# Nanobody design against the Fido domain of Fic

A tyrosine on a target loop lies at the heart of this site, surrounded by framework and CDR residues of the starting nanobody. The target is the Fido domain of protein adenylyltransferase Fic from Drosophila erecta. All structures and binding outcomes here are computed, and none comes from an experiment.

Target sequence: ITIKDILELHRRVMGHVDPIEGGEFRRNQVYVGGHIPPGPGDLALLMQRFERWLNSEHISTLHPVNYAALAHYKLVHIHPFIDGNGRTSRLLMNTLLMRAGYPPVIIPKQQRSKYYHFLKLANEGDIRPFVRFIAD

Starting nanobody: QVQLVESGGGLVQAGGSLRLSCVVSGSNFDLYGKGWYRQAPGKQRELVAAILTNGKTFYVDSVKGRFTISKDNAKKTVYLQMNSLKPEDTADYFCNLRHKVDADDNVWGQGTQVTVSS

Here is the predicted structure of the unmutated complex.
Amino acid sequence: ITIKDILELHRRVMGHVDPIEGGEFRRNQVYVGGHIPPGPGDLALLMQRFERWLNSEHISTLHPVNYAALAHYKLVHIHPFIDGNGRTSRLLMNTLLMRAGYPPVIIPKQQRSKYYHFLKLANEGDIRPFVRFIAD
Amino acid sequence: QVQLVESGGGLVQAGGSLRLSCVVSGSNFDLYGKGWYRQAPGKQRELVAAILTNGKTFYVDSVKGRFTISKDNAKKTVYLQMNSLKPEDTADYFCNLRHKVDADDNVWGQGTQVTVSS
Repeated sequence: ITIKDILELHRRVMGHVDPIEGGEFRRNQVYVGGHIPPGPGDLALLMQRFERWLNSEHISTLHPVNYAALAHYKLVHIHPFIDGNGRTSRLLMNTLLMRAGYPPVIIPKQQRSKYYHFLKLANEGDIRPFVRFIAD
Repeated sequence: QVQLVESGGGLVQAGGSLRLSCVVSGSNFDLYGKGWYRQAPGKQRELVAAILTNGKTFYVDSVKGRFTISKDNAKKTVYLQMNSLKPEDTADYFCNLRHKVDADDNVWGQGTQVTVSS
């Protein structure tokens, strides 16, 4: 998985929404309700580090579900796009799951509160509940 | 459905002040961070200021010290006080809500135009 692959996933998630640039990193600062993501000047380096992690030898030591869940969290935490970061991160996670022979994960409406809570804990430094949630 | 209605834009001389308002309906106001973005012609929409769900505020450097974001929970209203306006502040200004953790739960207003004349 490369940065180009991630940009293509985002392009497909956004479609052709006119003022939003699908398939491109944001050039401006953004916020989410609970935190301020990295500044746009850091995105190139952070995404290069993420790409290296995605393809490192270390990933062969991870259970495929753990790997996919970590990829989701890392991407959504960097928050590299103006919009579509959640959907792109979930699409990346499911791509990784399917490549490893697992079914994709669909987060139903009634489980969204748990999903959000576990992402909050991951943002606070404890990703283990999020990984367990995805494994289930 | 969640709706955002901005008001308070207009034409103002450089050095002047404006106060933007954004009335939120159809949502649990407290579950969202509140922000203002702006977009000048031919440019990408950019963050101006935000209030996070924990009350912490954030401002981009170009407006820090000049703009103040605030809220009134009873009125479900978000404000942007803009002082010492410059021609570079000319843009459409958009109110935005973002869910505490759901990166896809993102609501935009229709925008209000601010024009700062030199």

Numbering runs sequentially along each chain, without an antibody scheme.

## 1. Val101→Arg

Swapping Val101→Arg in CDR3 gives a predicted gain. Valine rests against target Tyr116 and Lys120, whereas arginine lies along Tyr116 and His117. Next door, binder Asp102 gains a salt bridge to target Arg112, though binder Lys100 loses its backbone hydrogen bond to target Gly34. The benefit may come from this resettling of the loop, and Arg101 is carried forward.

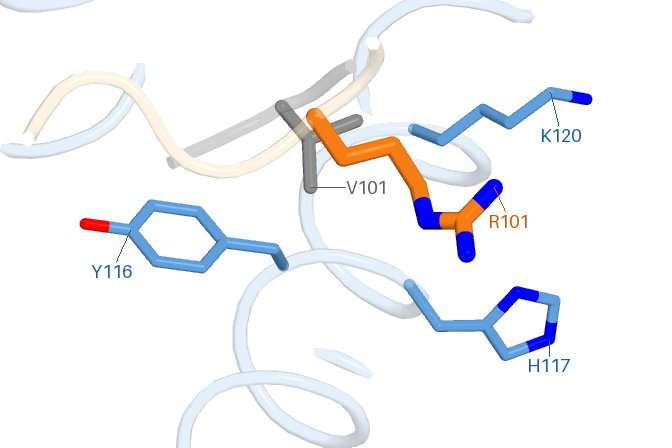
Val101→Arg, with the old side chain gray, the new one orange, and target Tyr116, His117 and Lys120 blue. In every panel, a dashed line is a polar contact in that particular model; some don't hold up in repeat predictions, and the text doesn't count them.

## 2. Gly33→Leu

With Gly33→Leu in CDR1, predicted affinity is far lower than for the best design so far. The glycine's backbone hydrogen-bonds to target Tyr31, but the mutant cannot be placed reliably on the target. There is probably no room for a bulky side chain here, and glycine stays.

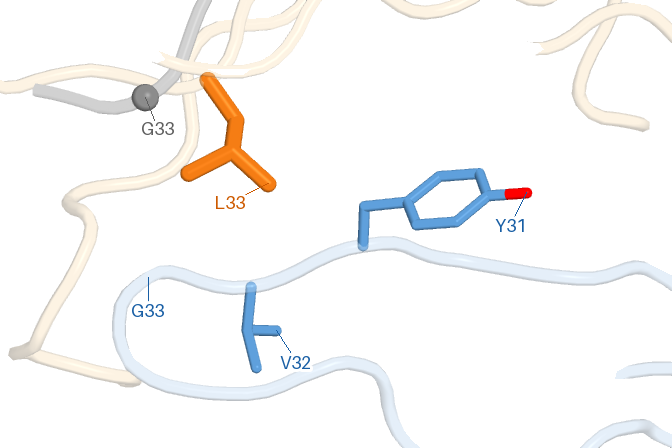
Binder Gly33→Leu beside target Tyr31, Val32 and Gly33.

## 3. Thr53→Tyr

The predicted effect of Thr53→Tyr in CDR2 is neutral. Both residues pair backbone to backbone with target Gly33. Tyrosine gives up threonine's side-chain hydrogen bond to that glycine and leans on target Gly34 instead. The preserved backbone pairing may explain the tolerance, but the swap is not adopted.

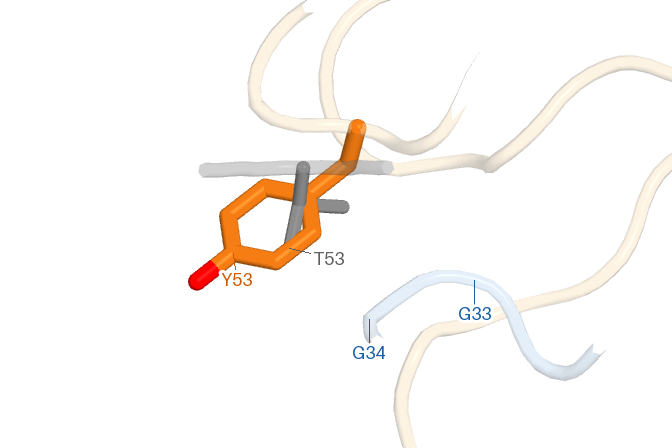
Thr53→Tyr next to target Gly33 and Gly34.

## 4. Leu52→Asp

Leu52→Asp in CDR2 brings a large predicted loss. Leucine sits against target His35 and Ile36, while the mutant yields no trustworthy complex. Burying a carboxylate in place of a hydrophobic side chain is likely costly, so leucine remains.

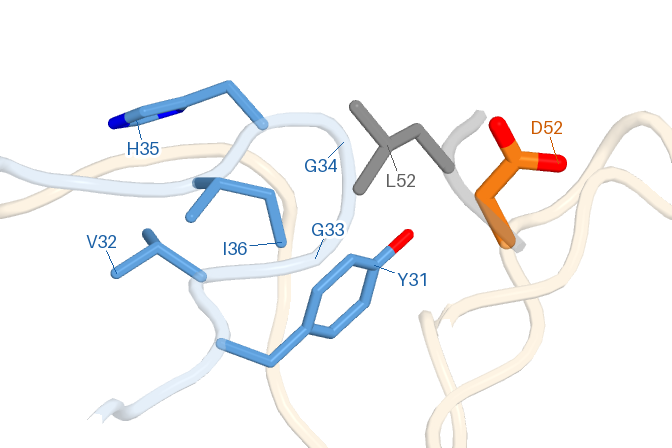
Leu52→Asp with the target loop from Tyr31 to Ile36.

## 5. Asp102→Glu

For Asp102→Glu in CDR3, the predicted effect is strongly positive. Aspartate touches target Tyr116 and forms a salt bridge with Arg112. Glutamate occupies a different spot, hydrogen-bonding to target His35 and His77 and pressing against Val76. Its extra methylene plausibly lets the carboxylate reach the histidines.

The pose also adjusts: binder Gln44 gains hydrogen bonds to the target backbone at Phe25 and Arg27, while binder Asp104 loses its salt bridge to target Arg90. Glu102 joins the design.

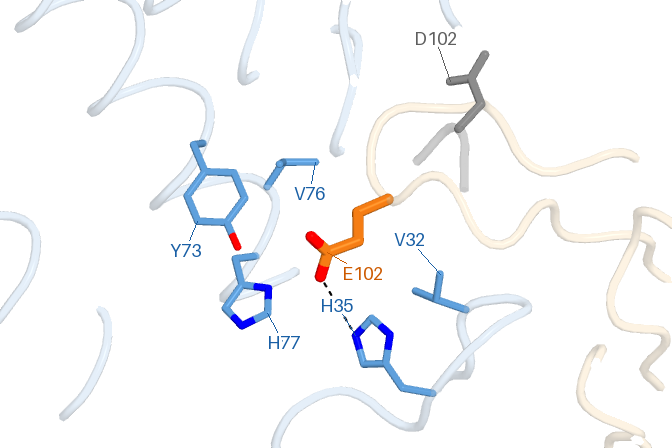
Asp102→Glu near target His35, Val76 and His77, with the old binder laid onto the new pose.

## 6. Ala103→Ile

Predicted affinity is higher with Ala103→Ile in CDR3. Alanine contacts target Tyr116, and its backbone hydrogen-bonds to Arg90 and Tyr116. Isoleucine retains the Arg90 bond and nestles among target Val76, Tyr115 and Tyr116, while binder Glu102 picks up a hydrogen bond to Tyr116. The larger nonpolar side chain seems to fill this patch better, and it is kept.

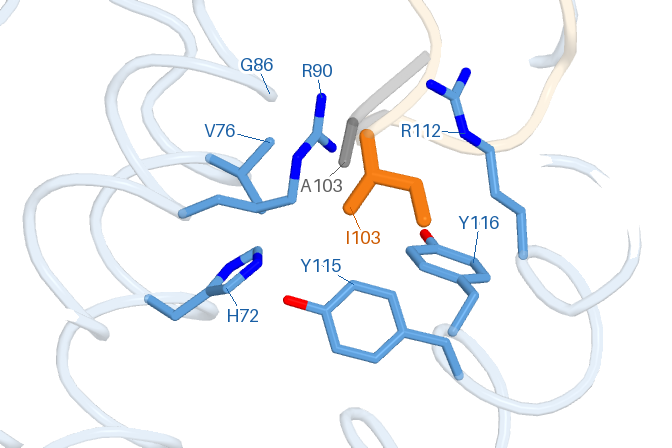
Ala103→Ile among target Val76, Arg90, Tyr115 and Tyr116.

## 7. Asn96→Gly

Asn96→Gly, at the base of CDR3, has a strongly negative predicted effect. The backbone hydrogen bond to target Tyr31 survives, but the side chain's hydrogen bond and packing with that tyrosine disappear. Those losses, perhaps with glycine's added flexibility, are the likely cause. Asparagine stays.

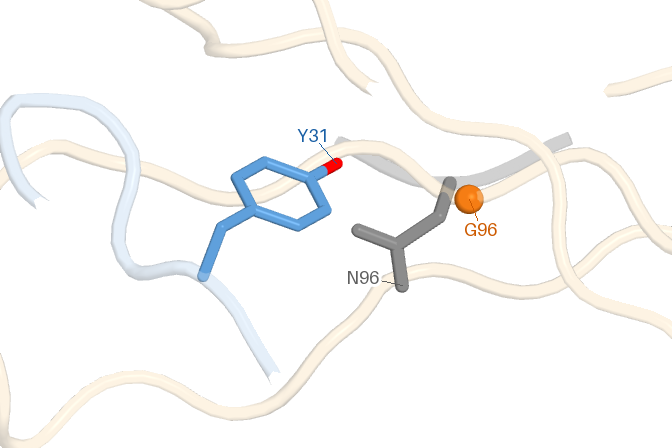
Asn96→Gly beside target Tyr31.

## 8. Arg101→Tyr

The CDR3 swap Arg101→Tyr produces a large predicted loss. In the best design so far, arginine lies against target Arg112 and Tyr116 and hydrogen-bonds to Ser113. Tyrosine instead contacts target Tyr116 and Lys120, as the original valine does, and binder Glu102 loses its bond to Tyr116. Arginine's long, flexible, polar side chain appears to suit this helix better than either alternative, and it is retained.

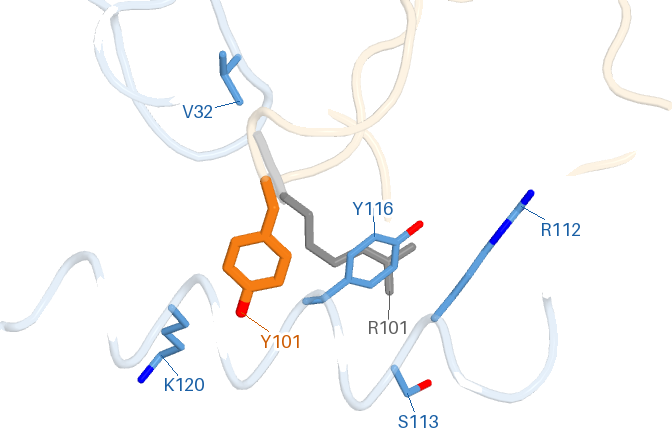
Arg101→Tyr with target Arg112, Ser113, Tyr116 and Lys120.

## 9. Glu102→Asp

Glu102→Asp restores the starting residue in CDR3, and predicted affinity is much lower. Aspartate reaches only target Tyr116, forfeiting the hydrogen bonds to His35 and His77 and the contact with Val76. Since the charge is unchanged, this supports the idea that length is what counts. Glutamate remains.

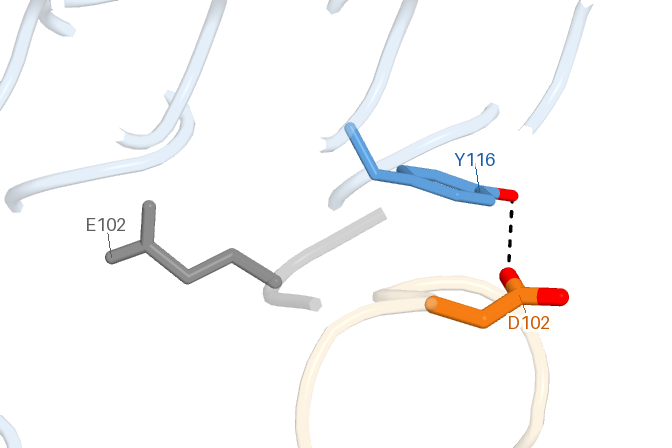
Glu102→Asp near target Tyr116, with the old binder superposed on the new pose.

## 10. Leu52→Ser

The predicted effect of Leu52→Ser in CDR2 is strongly negative. Leucine at this stage touches target Tyr31, Gly33 and His35, and with serine no dependable binding arrangement emerges. Serine is uncharged, which suggests that aspartate's charge is not the whole problem and that nonpolar bulk matters. The swap is dropped.

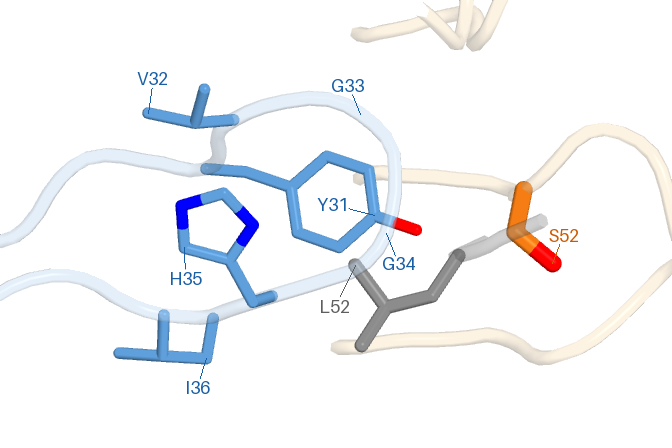
Leu52→Ser alongside target residues Tyr31 through Ile36.

## 11. Ala50→Leu

Ala50→Leu in CDR2 leads to a large predicted loss. Alanine's methyl group sits against target Tyr31, and the mutant's position on the target is uncertain. Leucine probably crowds the space that the tyrosine needs, so alanine is kept.

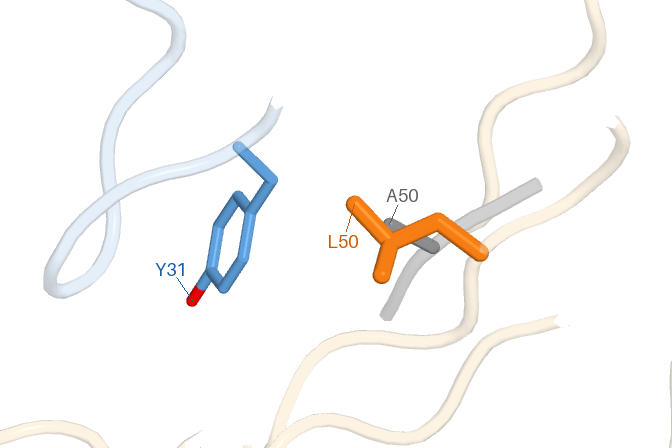
Ala50→Leu next to target Tyr31.

## 12. Ala50→Tyr

With Ala50→Tyr at the same position, predicted affinity is far lower. The new ring still touches target Tyr31, and binder Phe58 now does too. However, Tyr31 loses its hydrogen bonds to the backbone of binder Gly33 and Gly35, along with its contact with binder Tyr37. The added bulk seems to push it out of its seat, and alanine again stays.

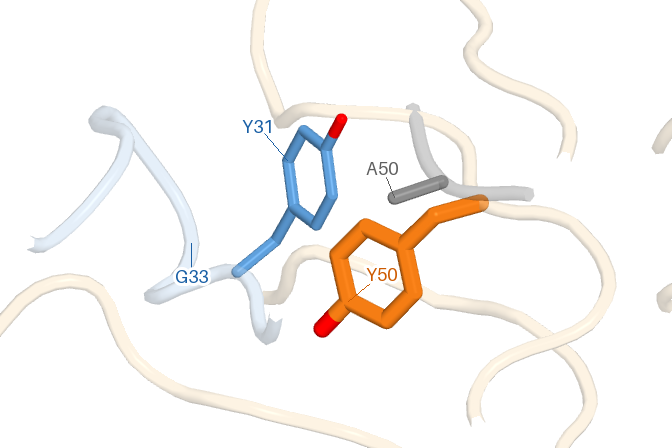
Ala50→Tyr with target Tyr31 and Gly33.

## 13. Leu52→Asn

Swapping Leu52→Asn in CDR2 causes a steep predicted loss. Leucine's contacts with target Tyr31, Gly33 and His35 give way to a complex too uncertain to interpret. Asparagine is close to leucine in size, so together with aspartate and serine it points to a need for hydrophobic character. Leucine is retained.

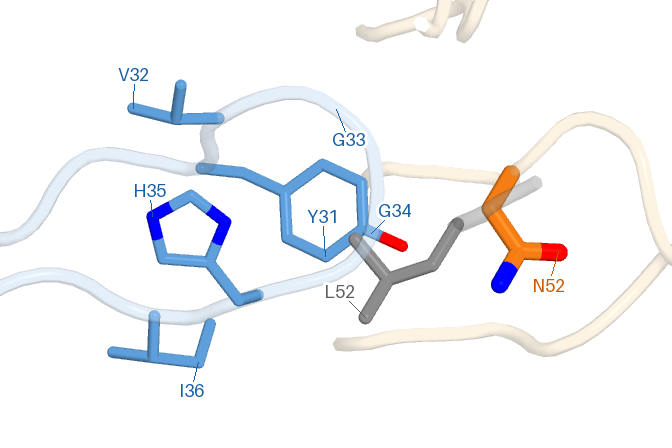
Leu52→Asn beside the target segment spanning Tyr31 to Ile36.

## 14. Phe58→Trp

Phe58→Trp in CDR2 has a strongly negative predicted effect. Either ring rests on target Gln29 and Ile36, so the local contacts do not explain the result. Farther away, binder Glu102 loses its packing against target His77 and its bond to Tyr116, which could reflect a shifted pose. Phenylalanine stays.

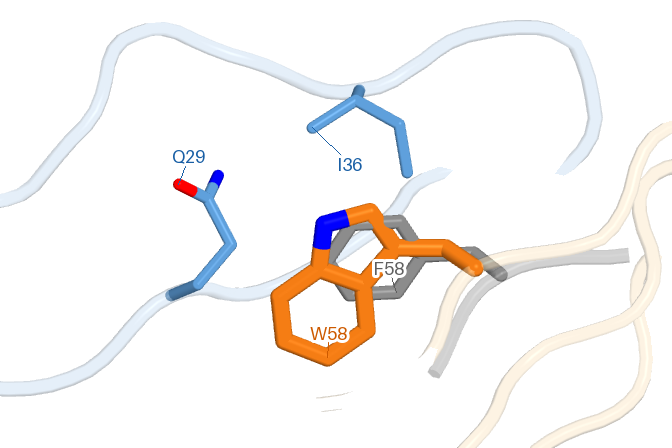
Phe58→Trp near target Gln29 and Ile36.

## 15. Leu97→Pro

For Leu97→Pro in CDR3, predicted affinity is much lower. Leucine only grazes target Tyr31, yet the mutant has no convincing placement. Proline restricts the backbone and lacks an amide hydrogen, so it may distort the stretch that presents binder Asn96 and Arg98 to the tyrosine. The swap is not kept.

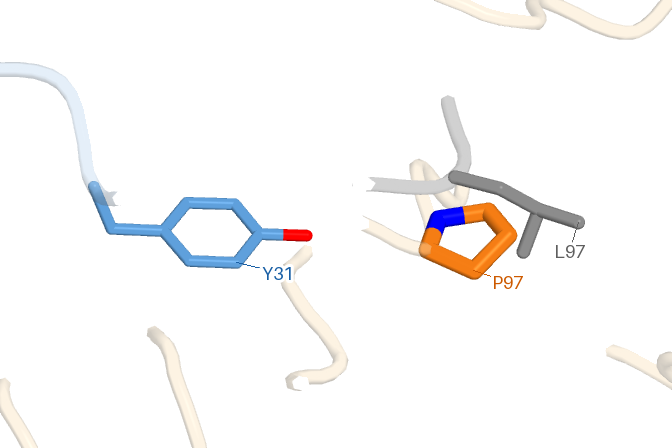
Leu97→Pro with target Tyr31.

## 16. Arg98→Lys

Arg98→Lys in CDR3 yields a predicted gain. Like arginine, lysine lies against target Tyr31 and Val32 and pairs with the backbone of target Gly33. Its own backbone adds a hydrogen bond to Tyr31, and binder Glu102 gains contact with Val32, though binder Leu52 no longer touches Tyr31. The slimmer side chain may let the loops fit more closely. Lys98 is adopted.

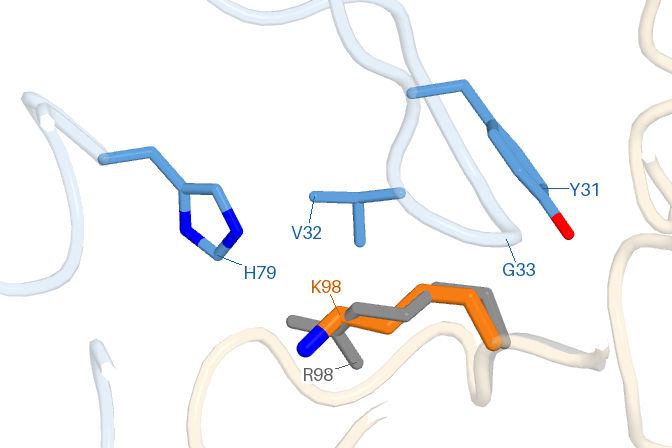
Arg98→Lys among target Tyr31, Val32, Gly33 and His79.

## What this target wants from a binder

The best design overall combines Arg98→Lys, Val101→Arg, Asp102→Glu and Ala103→Ile, all in CDR3. Its predicted affinity is far higher than that of the starting nanobody, and its interface is modelled with confidence.

Final nanobody: QVQLVESGGGLVQAGGSLRLSCVVSGSNFDLYGKGWYRQAPGKQRELVAAILTNGKTFYVDSVKGRFTISKDNAKKTVYLQMNSLKPEDTADYFCNLKHKREIDDNVWGQGTQVTVSS

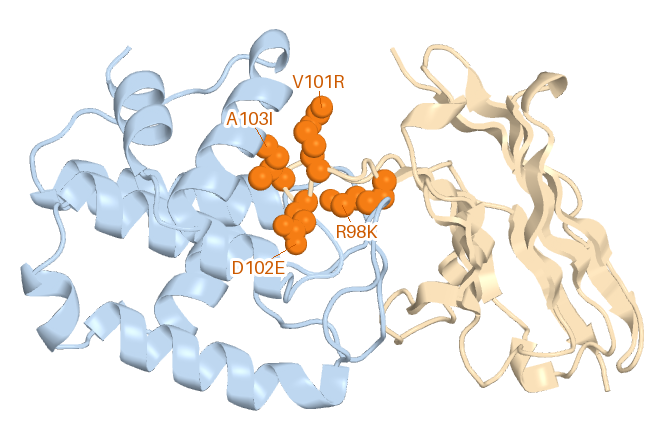
The whole final complex, with the target pale blue, the binder pale orange and the side chains that differ from the start as orange spheres.

The predictions favor a snug seat for target Tyr31, formed by binder Gly33, Gly35, Tyr37, Leu47, Ala50, Asn96 and Lys98. Binder positions 33 and 50 do best small, 96 with its hydrogen-bonding amide, and 98 with lysine over arginine. Along the same target loop, they favor hydrophobic leucine at binder position 52 and phenylalanine at 58, while 53 accepts threonine or tyrosine.

Toward the target's helices, the preferred binder residues are arginine at 101 beside target Ser113 and Tyr116, glutamate at 102 to reach target His35 and His77, and isoleucine at 103 against target Val76, Tyr115 and Tyr116. The glutamate brings the largest predicted gain.

In the binder, the predictions argue against bulk at 33 or 50, polar residues at 52, tryptophan at 58, glycine at 96, proline at 97, tyrosine at 101 and the shorter acid at 102.